# Side-chain edits in a nanobody against a DUF4242 domain-containing protein

The target was a DUF4242 domain-containing protein from a Chloroflexota bacterium.

Target sequence: MARFMCESYPIGIERNQLAATVDNAREIAAEMRAAGVLVNLLSSTFVPADDALFCVVEAPSDAEVISLGKRSGLQFAHVVEAFDVSTEAQTSRRE

Starting nanobody, numbered sequentially: QVQLVESGGGLVQPGRSLRLSCAASGYTVSEYLMAWYRQAPGKQRELVASIYITGKTSYADSVKGRFTISRDNGKNTVYLQMNSLKPEDTAVYYCNVGFSDYWGQGTQVTVSS

Modelled complex:
């Protein structure tokens, strides 16, 4: 399993529509896992200044990530392998 | 290559209804997010309605309760039923696959009081 940083650029989308799209992507990932395709949408963050949605996806290869992106409509324009470098600043910190 | 052909637009009075159609080739509409966008003169394109592969739908706040997106998998076609039309709905309407950058010519909807 590897982690991927995925970028998409939704234009003209309202916050509730974006949230609905991400929720649907999580459902699709769950259906893929039930069918034996190991893919997890770990996080999604929208940066309004750049009109950019950043997703962290865990999968065996980029093929599963690309498939999730196409099926969900997120249409990842950029998919690259990534590593978590914040061992002391992990999300388990109180924040 | 994707081909998406919009039809069903026209000039209508406020309060009337229109049904838009999007015939797709190169994609199977049940396997992707399908969406309707609209663009009024001098404005940015905006997402109006989405239908996900799960069958769930979402809408812009301005059209909730008035517009319904649907699909007919046998005809590989997506629809937008637009009820209670307002002058503010005047725009060119585009069918789209997800967040893709492929755009056809669209279909004009004009609601004139």
């Amino acid at each position: 399993m590897a982690r991927f940083m995925c970028e998409s650029y939704p234009i003209g989308i309202e916050r509730n529509q974006l949230a609905a799209t991400v929720d649907n992507a999580r459902e699709i990932a769950a259906e893929m896992r039930a069918a034996g395709v190991l893919v997890n949408l770990l996080s999604s963050t929208f940066v309004p200044a750049d009109d950019a949605l950043f997703c962290v996806v865990e999968a065996p290869s980029d093929a599963e990530v690309i498939s999730l992106g196409k099926r969900s409509g997120l249409q990842f324009a950029h998919v690259v392998e990534a590593f978590d470098v914040s061992t002391e600043a992990q999300t388990s910190r109180r924040e | 290559q994707v081909q998406l052909v919009e039809s069903g637009g026209g000039l209508v009075q406020p309060g009337r209804s229109l049904r838009l159609s999007c015939a797709a080739s190169g994609y199977t509409v049940s396997e992707y997010l399908m969406a309707w966008y609209r663009q009024a003169p001098g404005k940015q394109r905006e997402l109006v309605a989405s239908i996900y592969i799960t069958g769930k739908t979402s809408y812009a706040d301005s059209v909730k309760g008035r517009f319904t997106i649907s699909r007919d998998n046998g005809k590989n076609t997506v629809y937008l039923q637009m009820n209670s039309l307002k002058p503010e709905d005047t725009a060119v309407y585009y069918c789209n696959v997800g967040f893709s950058d492929y755009w056809g010519q669209g279909t004009q909807v004009t609601v004139s009081s």

All structures, and all gains and losses in binding, were computed rather than measured.

## 1. E31Q/L33Y/F99I

In CDR1, Glu31 had no steady contact and Leu33 packed against target Gly73, while CDR3 Phe99 lay against target Gly73, Leu74 and Gln75. Following E31Q/L33Y/F99I, the nanobody was predicted to bind far more weakly. No reliable pose emerged, and no single edit could be blamed.

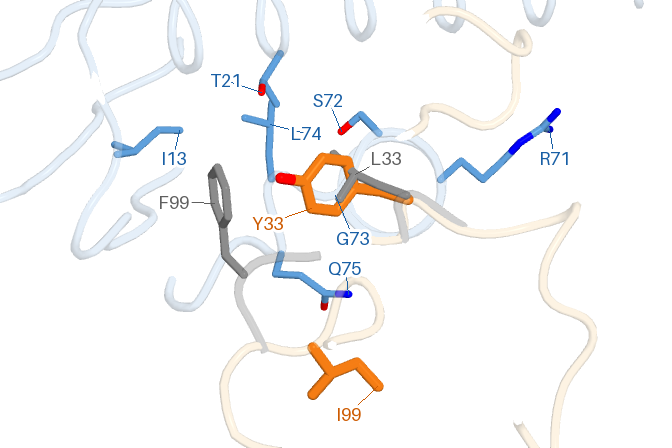
F99I and L33Y overlaid on the earlier pose near target Gly73 and Gln75, with old side chains gray, new ones orange and target residues blue. The close-ups each come from a single predicted structure, whose polar contacts are dashed; a bond that most other predictions lack is treated as absent in the text.

## 2. T54Y

CDR2 Thr54 hydrogen-bonded to target Asn24 and packed against target Ile28. Our calculations indicated that T54Y disfavored complex formation. The tyrosine reached target Glu31 instead, and binder Tyr59 lost its backbone hydrogen bond to target Asn16. The larger side chain may have shifted the binder, despite new packing elsewhere.

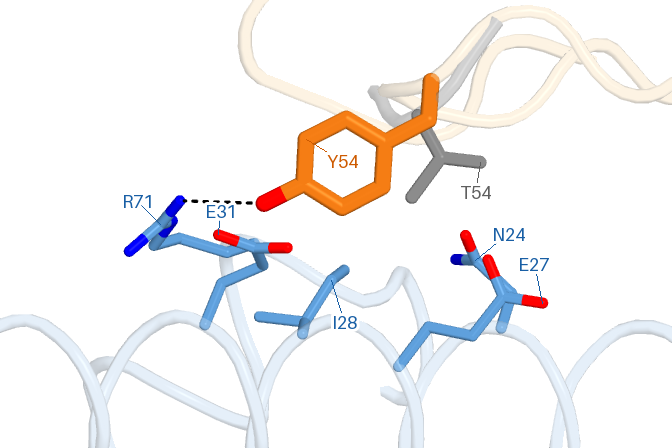
T54Y with target Asn24, Ile28 and Glu31.

## 3. G98H

CDR3 Gly98 only grazed target Gln75. There was reason to expect that G98H made binding much weaker. The complex could not be placed with confidence, perhaps because a ring crowded this position.

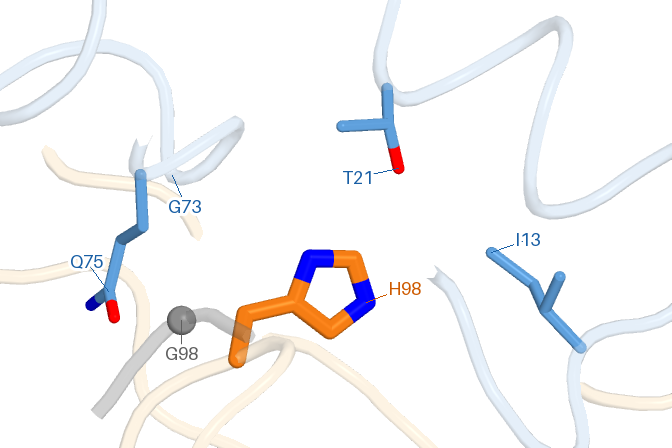
G98H with target Gly73 and Gln75.

## 4. Y32F/Y52F/F99Y

CDR1 Tyr32 lacked a steady contact. CDR2 Tyr52 packed against target Thr21 and Asn24 and hydrogen-bonded to the former, while Phe99 covered target Gly73 to Gln75. According to the model, Y32F/Y52F/F99Y likely enhanced binding, and it became the current lead.

Phe32 brushed target Lys70, and Phe52 lay against target Ala20, Thr21 and Asn24. Tyr99 packed against target Ile13, Thr21 and Gly73 and took over hydrogen bonding to Thr21. The edits' separate contributions were unresolved.

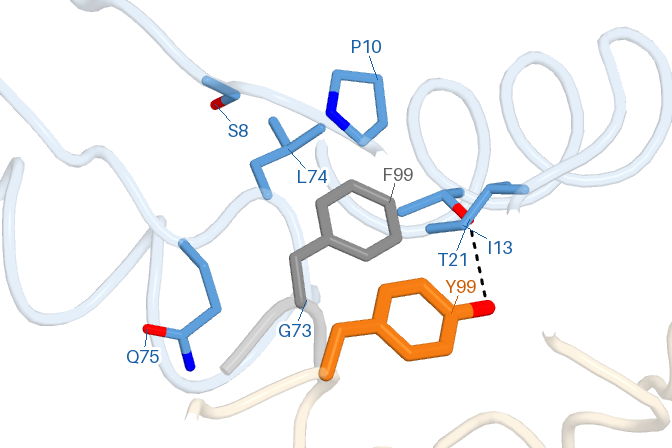
F99Y with target Ile13, Thr21 and Gly73.

## 5. S58F

CDR2 Ser58 lightly touched Asn16, Gln17 and Ala20 on a target helix. S58F registered as a large predicted regression from the current lead. The ring packed against target Gln17, but binder Gln44 and Leu47 lost contacts with the target's Ile11–Ile13 loop, including a backbone hydrogen bond. The added bulk probably levered the framework away.

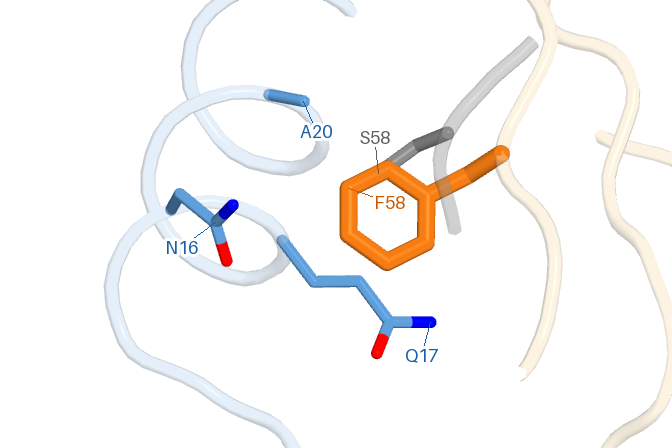
S58F with target Asn16, Gln17 and Ala20.

## 6. S100Y

CDR3 Ser100 made slight contact with target Gln75. For the S100Y variant, we expected weaker binding than the current lead's. Tyrosine added no real packing. Binder Thr54 gained a hydrogen bond to target Asn24 while binder Gln44 left target Ile11, suggesting an unfavorable shift.

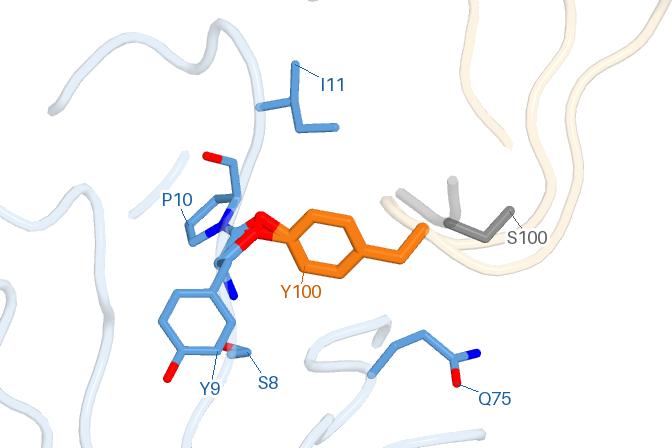
S100Y near target Ile11 and Gln75, with the old binder overlaid on the new pose.

## 7. Y99T

Tyr99 lay against target Ile13, Thr21 and Gly73 and hydrogen-bonded to Thr21. After Y99T, modelled binding was far weaker. Threonine merely skimmed target Gln75, and was probably too short and polar to cover the patch.

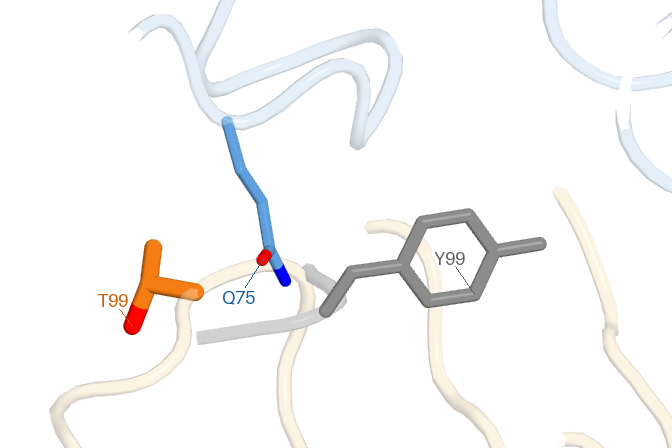
Y99T near target Gln75, with the old binder overlaid on the new pose.

## 8. Y99L

Y99L replaced the same tyrosine, which bridged target Ile13, Thr21 and Gly73. Calculations indicated that it favored complex formation, making it the current lead. Leucine packed only against target Gly73, and binder Asp61 gained packing on target Glu14. The shorter contact list did not explain the gain, although a flexible hydrophobic side chain may have sat more easily against glycine's exposed backbone.

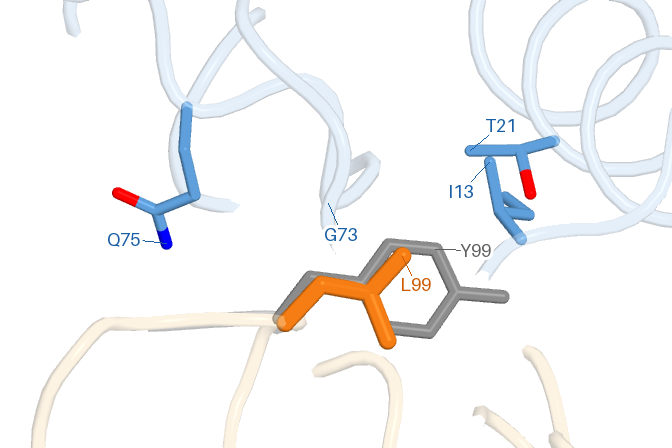
Y99L with target Ile13, Thr21 and Gly73.

## 9. G98E

Gly98 now made a backbone hydrogen bond to target Gln75. There were grounds to expect stronger binding with G98E, which was carried forward as the current lead. Glutamate kept that bond, packed against target Lys70 and formed a salt bridge with it. Its reach and negative charge probably accounted for the gain.

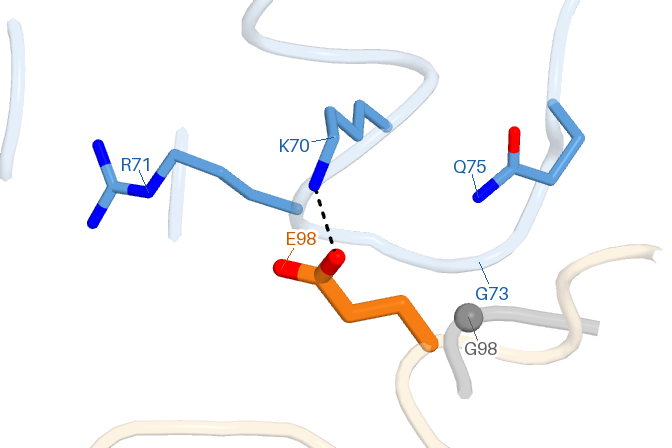
G98E with target Lys70 and Gln75.

## 10. S58G/Y59P/L99R

Ser58 skirted the target helix, CDR2 Tyr59 made a backbone hydrogen bond to target Asn16, and Leu99 rested on target Gly73. From the model, S58G/Y59P/L99R likely diminished binding greatly. No dependable pose resulted. Proline lacks a backbone amide hydrogen and arginine brought charge to a packing position, but neither effect was isolated.

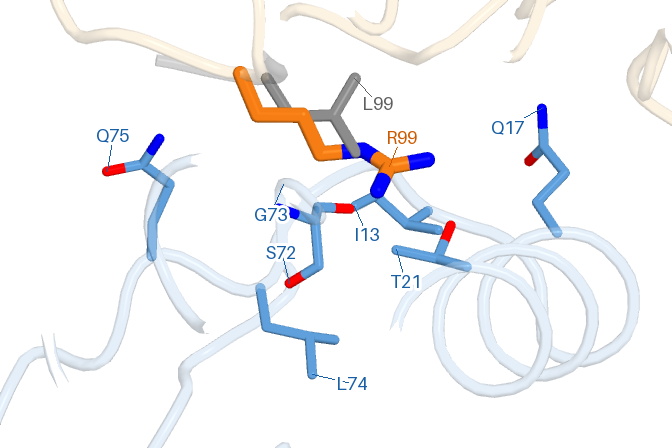
L99R overlaid on the earlier pose near target Ile13, Thr21 and Gly73.

## 11. F52T/E98S/S100L

Phe52 covered target Ala20, Thr21 and Asn24, Glu98 paired with target Lys70, and Ser100 grazed target Gln75. F52T/E98S/S100L ranked far below the current lead in predicted binding. Its pose was uncertain, plausibly because an aromatic contact and a salt bridge were removed together.

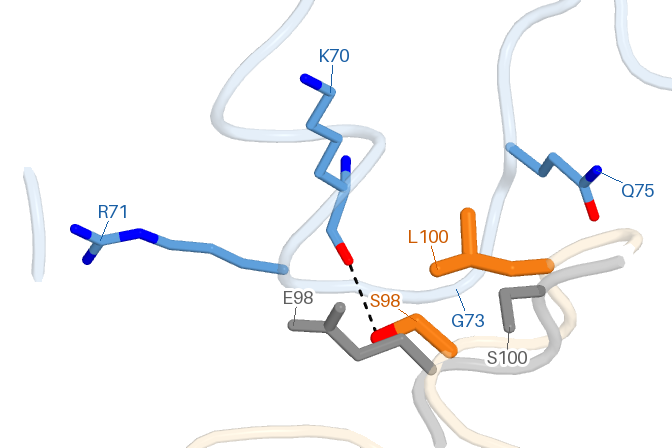
E98S and S100L with target Lys70 and Gln75.

## 12. S100E

Ser100 sat at the edge of the interface, by target Gln75. For S100E, binding was expected to be much weaker than the current lead's. Glutamate touched that residue just as faintly, so the contacts did not explain the drop.

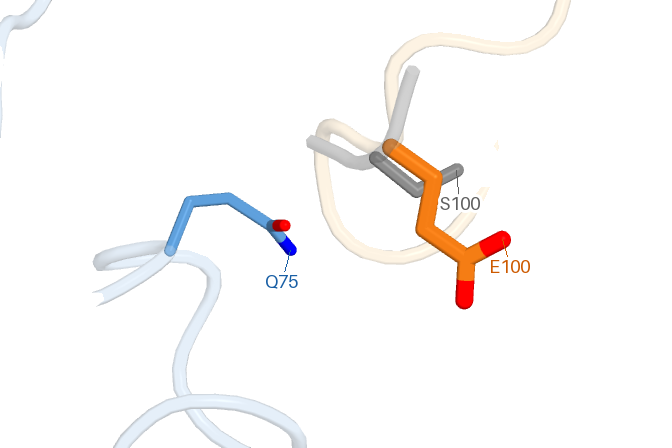
S100E with target Gln75.

## 13. E98A

Glu98 held target Lys70 through packing and charge, and target Gln75 through its backbone. Following E98A, the binder was predicted to bind more weakly. Alanine retained only the backbone bond, which supported a role for the Lys70 interaction.

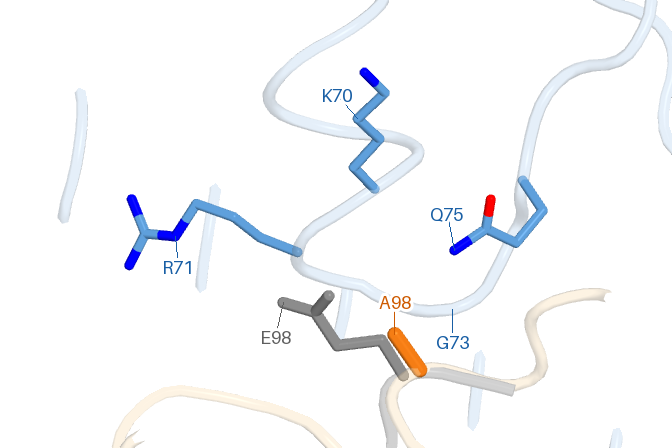
E98A with target Lys70 and Gln75.

## 14. E98T

E98T put a β-branched residue in place of the glutamate paired with target Lys70. Our calculations indicated that it strongly disfavored the complex. No trustworthy pose was found. Since alanine cost less, branching near the backbone may have added to the penalty of losing the charge.

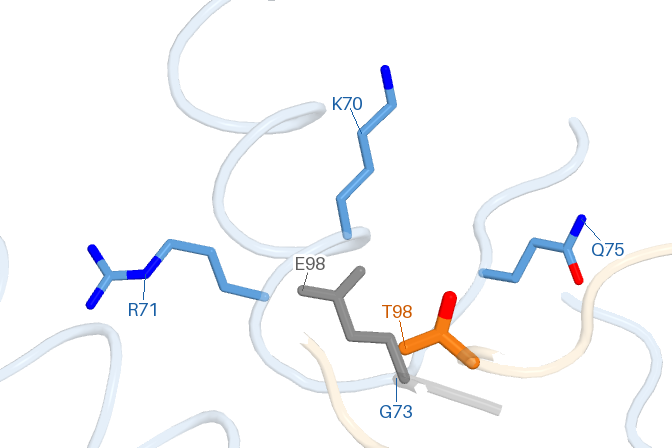
E98T with target Lys70 and Gln75.

## 15. L33N/E98W/S100L

Leu33 lightly touched target Asn24 and Arg71 to Gly73, Glu98 bridged to target Lys70, and Ser100 bordered target Gln75. There was reason to expect far weaker binding from L33N/E98W/S100L. The pose was unresolved. Tryptophan could not supply the salt bridge, though the other edits may also have contributed.

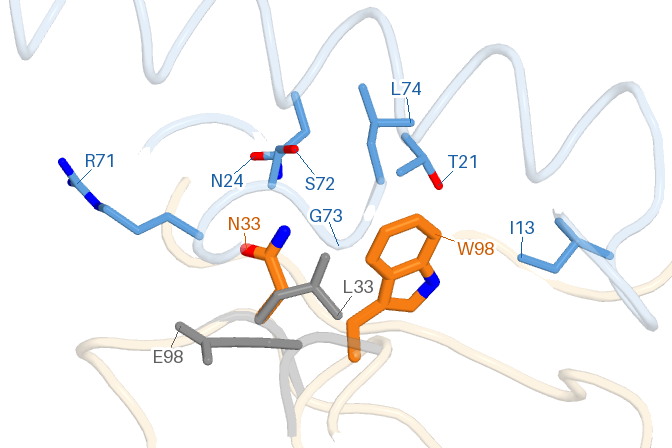
E98W and L33N overlaid on the earlier pose near target Asn24, Arg71 and Gly73.

## 16. L33T

Leu33 made only glancing contacts, with target Asn24, Arg71, Ser72 and Gly73. The model suggested that L33T sharply diminished binding. Threonine hydrogen-bonded to the backbone of target Arg71, but binder Glu98 lost its salt bridge to target Lys70. Leucine may therefore have helped to position CDR3.

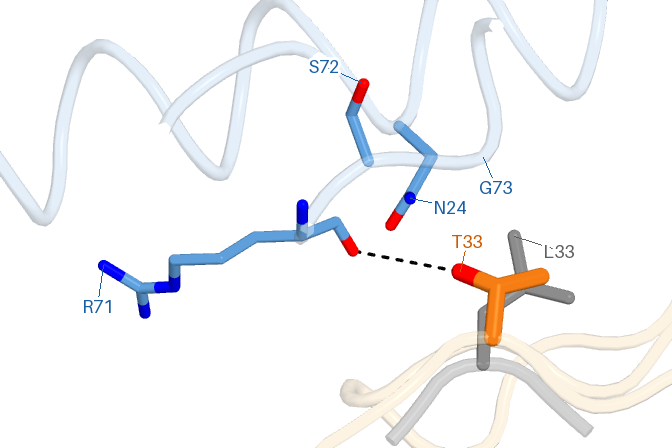
L33T with target Arg71, Ser72 and Gly73.

## 17. E98S

E98S shortened the side chain that packed against target Lys70 and paired with its charge. The prediction was a regression from the current lead. Serine kept the bond to target Gln75 and hydrogen-bonded to the Lys70 backbone, apparently an incomplete substitute for the ion pair.

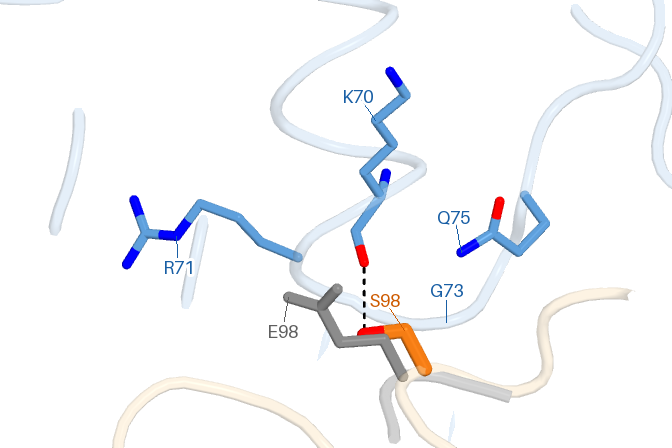
E98S with target Lys70 and Gln75.

## 18. S100R

Ser100 had only its marginal contact with target Gln75. For the S100R variant, we expected weaker binding than the current lead's. Arginine brushed target Lys70 and Gln75, and binder Glu98 lost its salt bridge. The added positive charge may have competed for the glutamate or repelled the lysine.

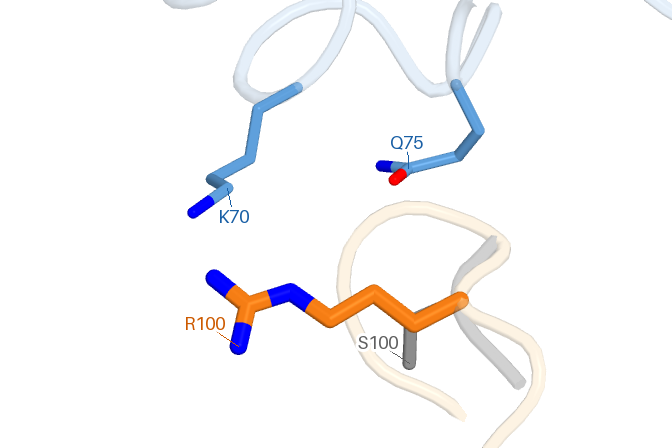
S100R with target Lys70 and Gln75.

## 19. F52T

Phe52 lay across target Ala20, Thr21 and Asn24. With F52T alone, predicted binding was far weaker. No credible pose remained, suggesting that threonine could not span the helix face as phenylalanine or tyrosine had.

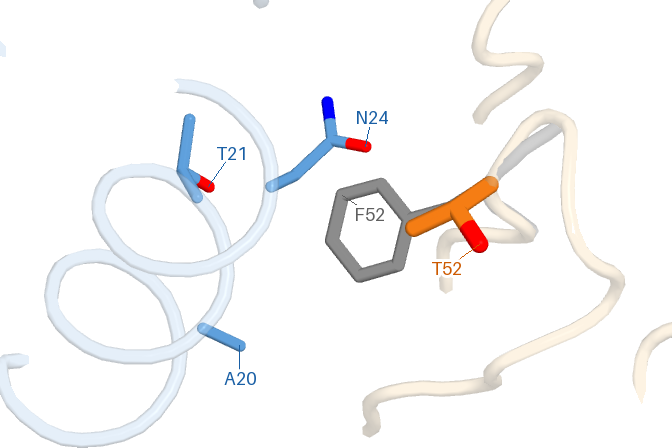
F52T overlaid on the earlier pose near target Ala20, Thr21 and Asn24.

## The final design and what the target favored

The best design was variant 9, which differed from the start by Y32F/Y52F/G98E/F99L. It had a confidently modelled interface and was predicted to bind far better than the starting nanobody.

Final sequence: QVQLVESGGGLVQPGRSLRLSCAASGYTVSEFLMAWYRQAPGKQRELVASIFITGKTSYADSVKGRFTISRDNGKNTVYLQMNSLKPEDTAVYYCNVELSDYWGQGTQVTVSS

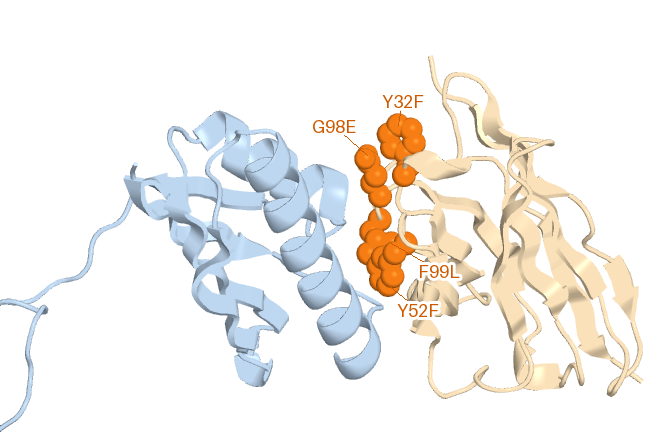
The final complex, with the target pale blue, the binder pale orange and the changed side chains as orange spheres.

The predictions favored an aromatic ring at binder position 52, against the target helix bearing Ala20, Thr21 and Asn24. In CDR3, they favored glutamate at 98 to pair with target Lys70, and a hydrophobic residue at 99 over target Gly73, where leucine outperformed tyrosine and threonine.

Unedited contacts completed the modelled interface. Binder Gln44, Leu47, Tyr59 and Asp61 held the target between Ile11 and Gln17, largely through backbone hydrogen bonds, while binder Lys56 paired with target Glu27.

The predictions also favored keeping leucine at binder position 33 and small polar residues at 54, 58 and 100. They argued against aromatic bulk at those last three sites, charge at 100, and threonine at 33, 52, 98 or 99. A new local contact tended not to pay when the framework contacts or the salt bridge to target Lys70 were lost with it.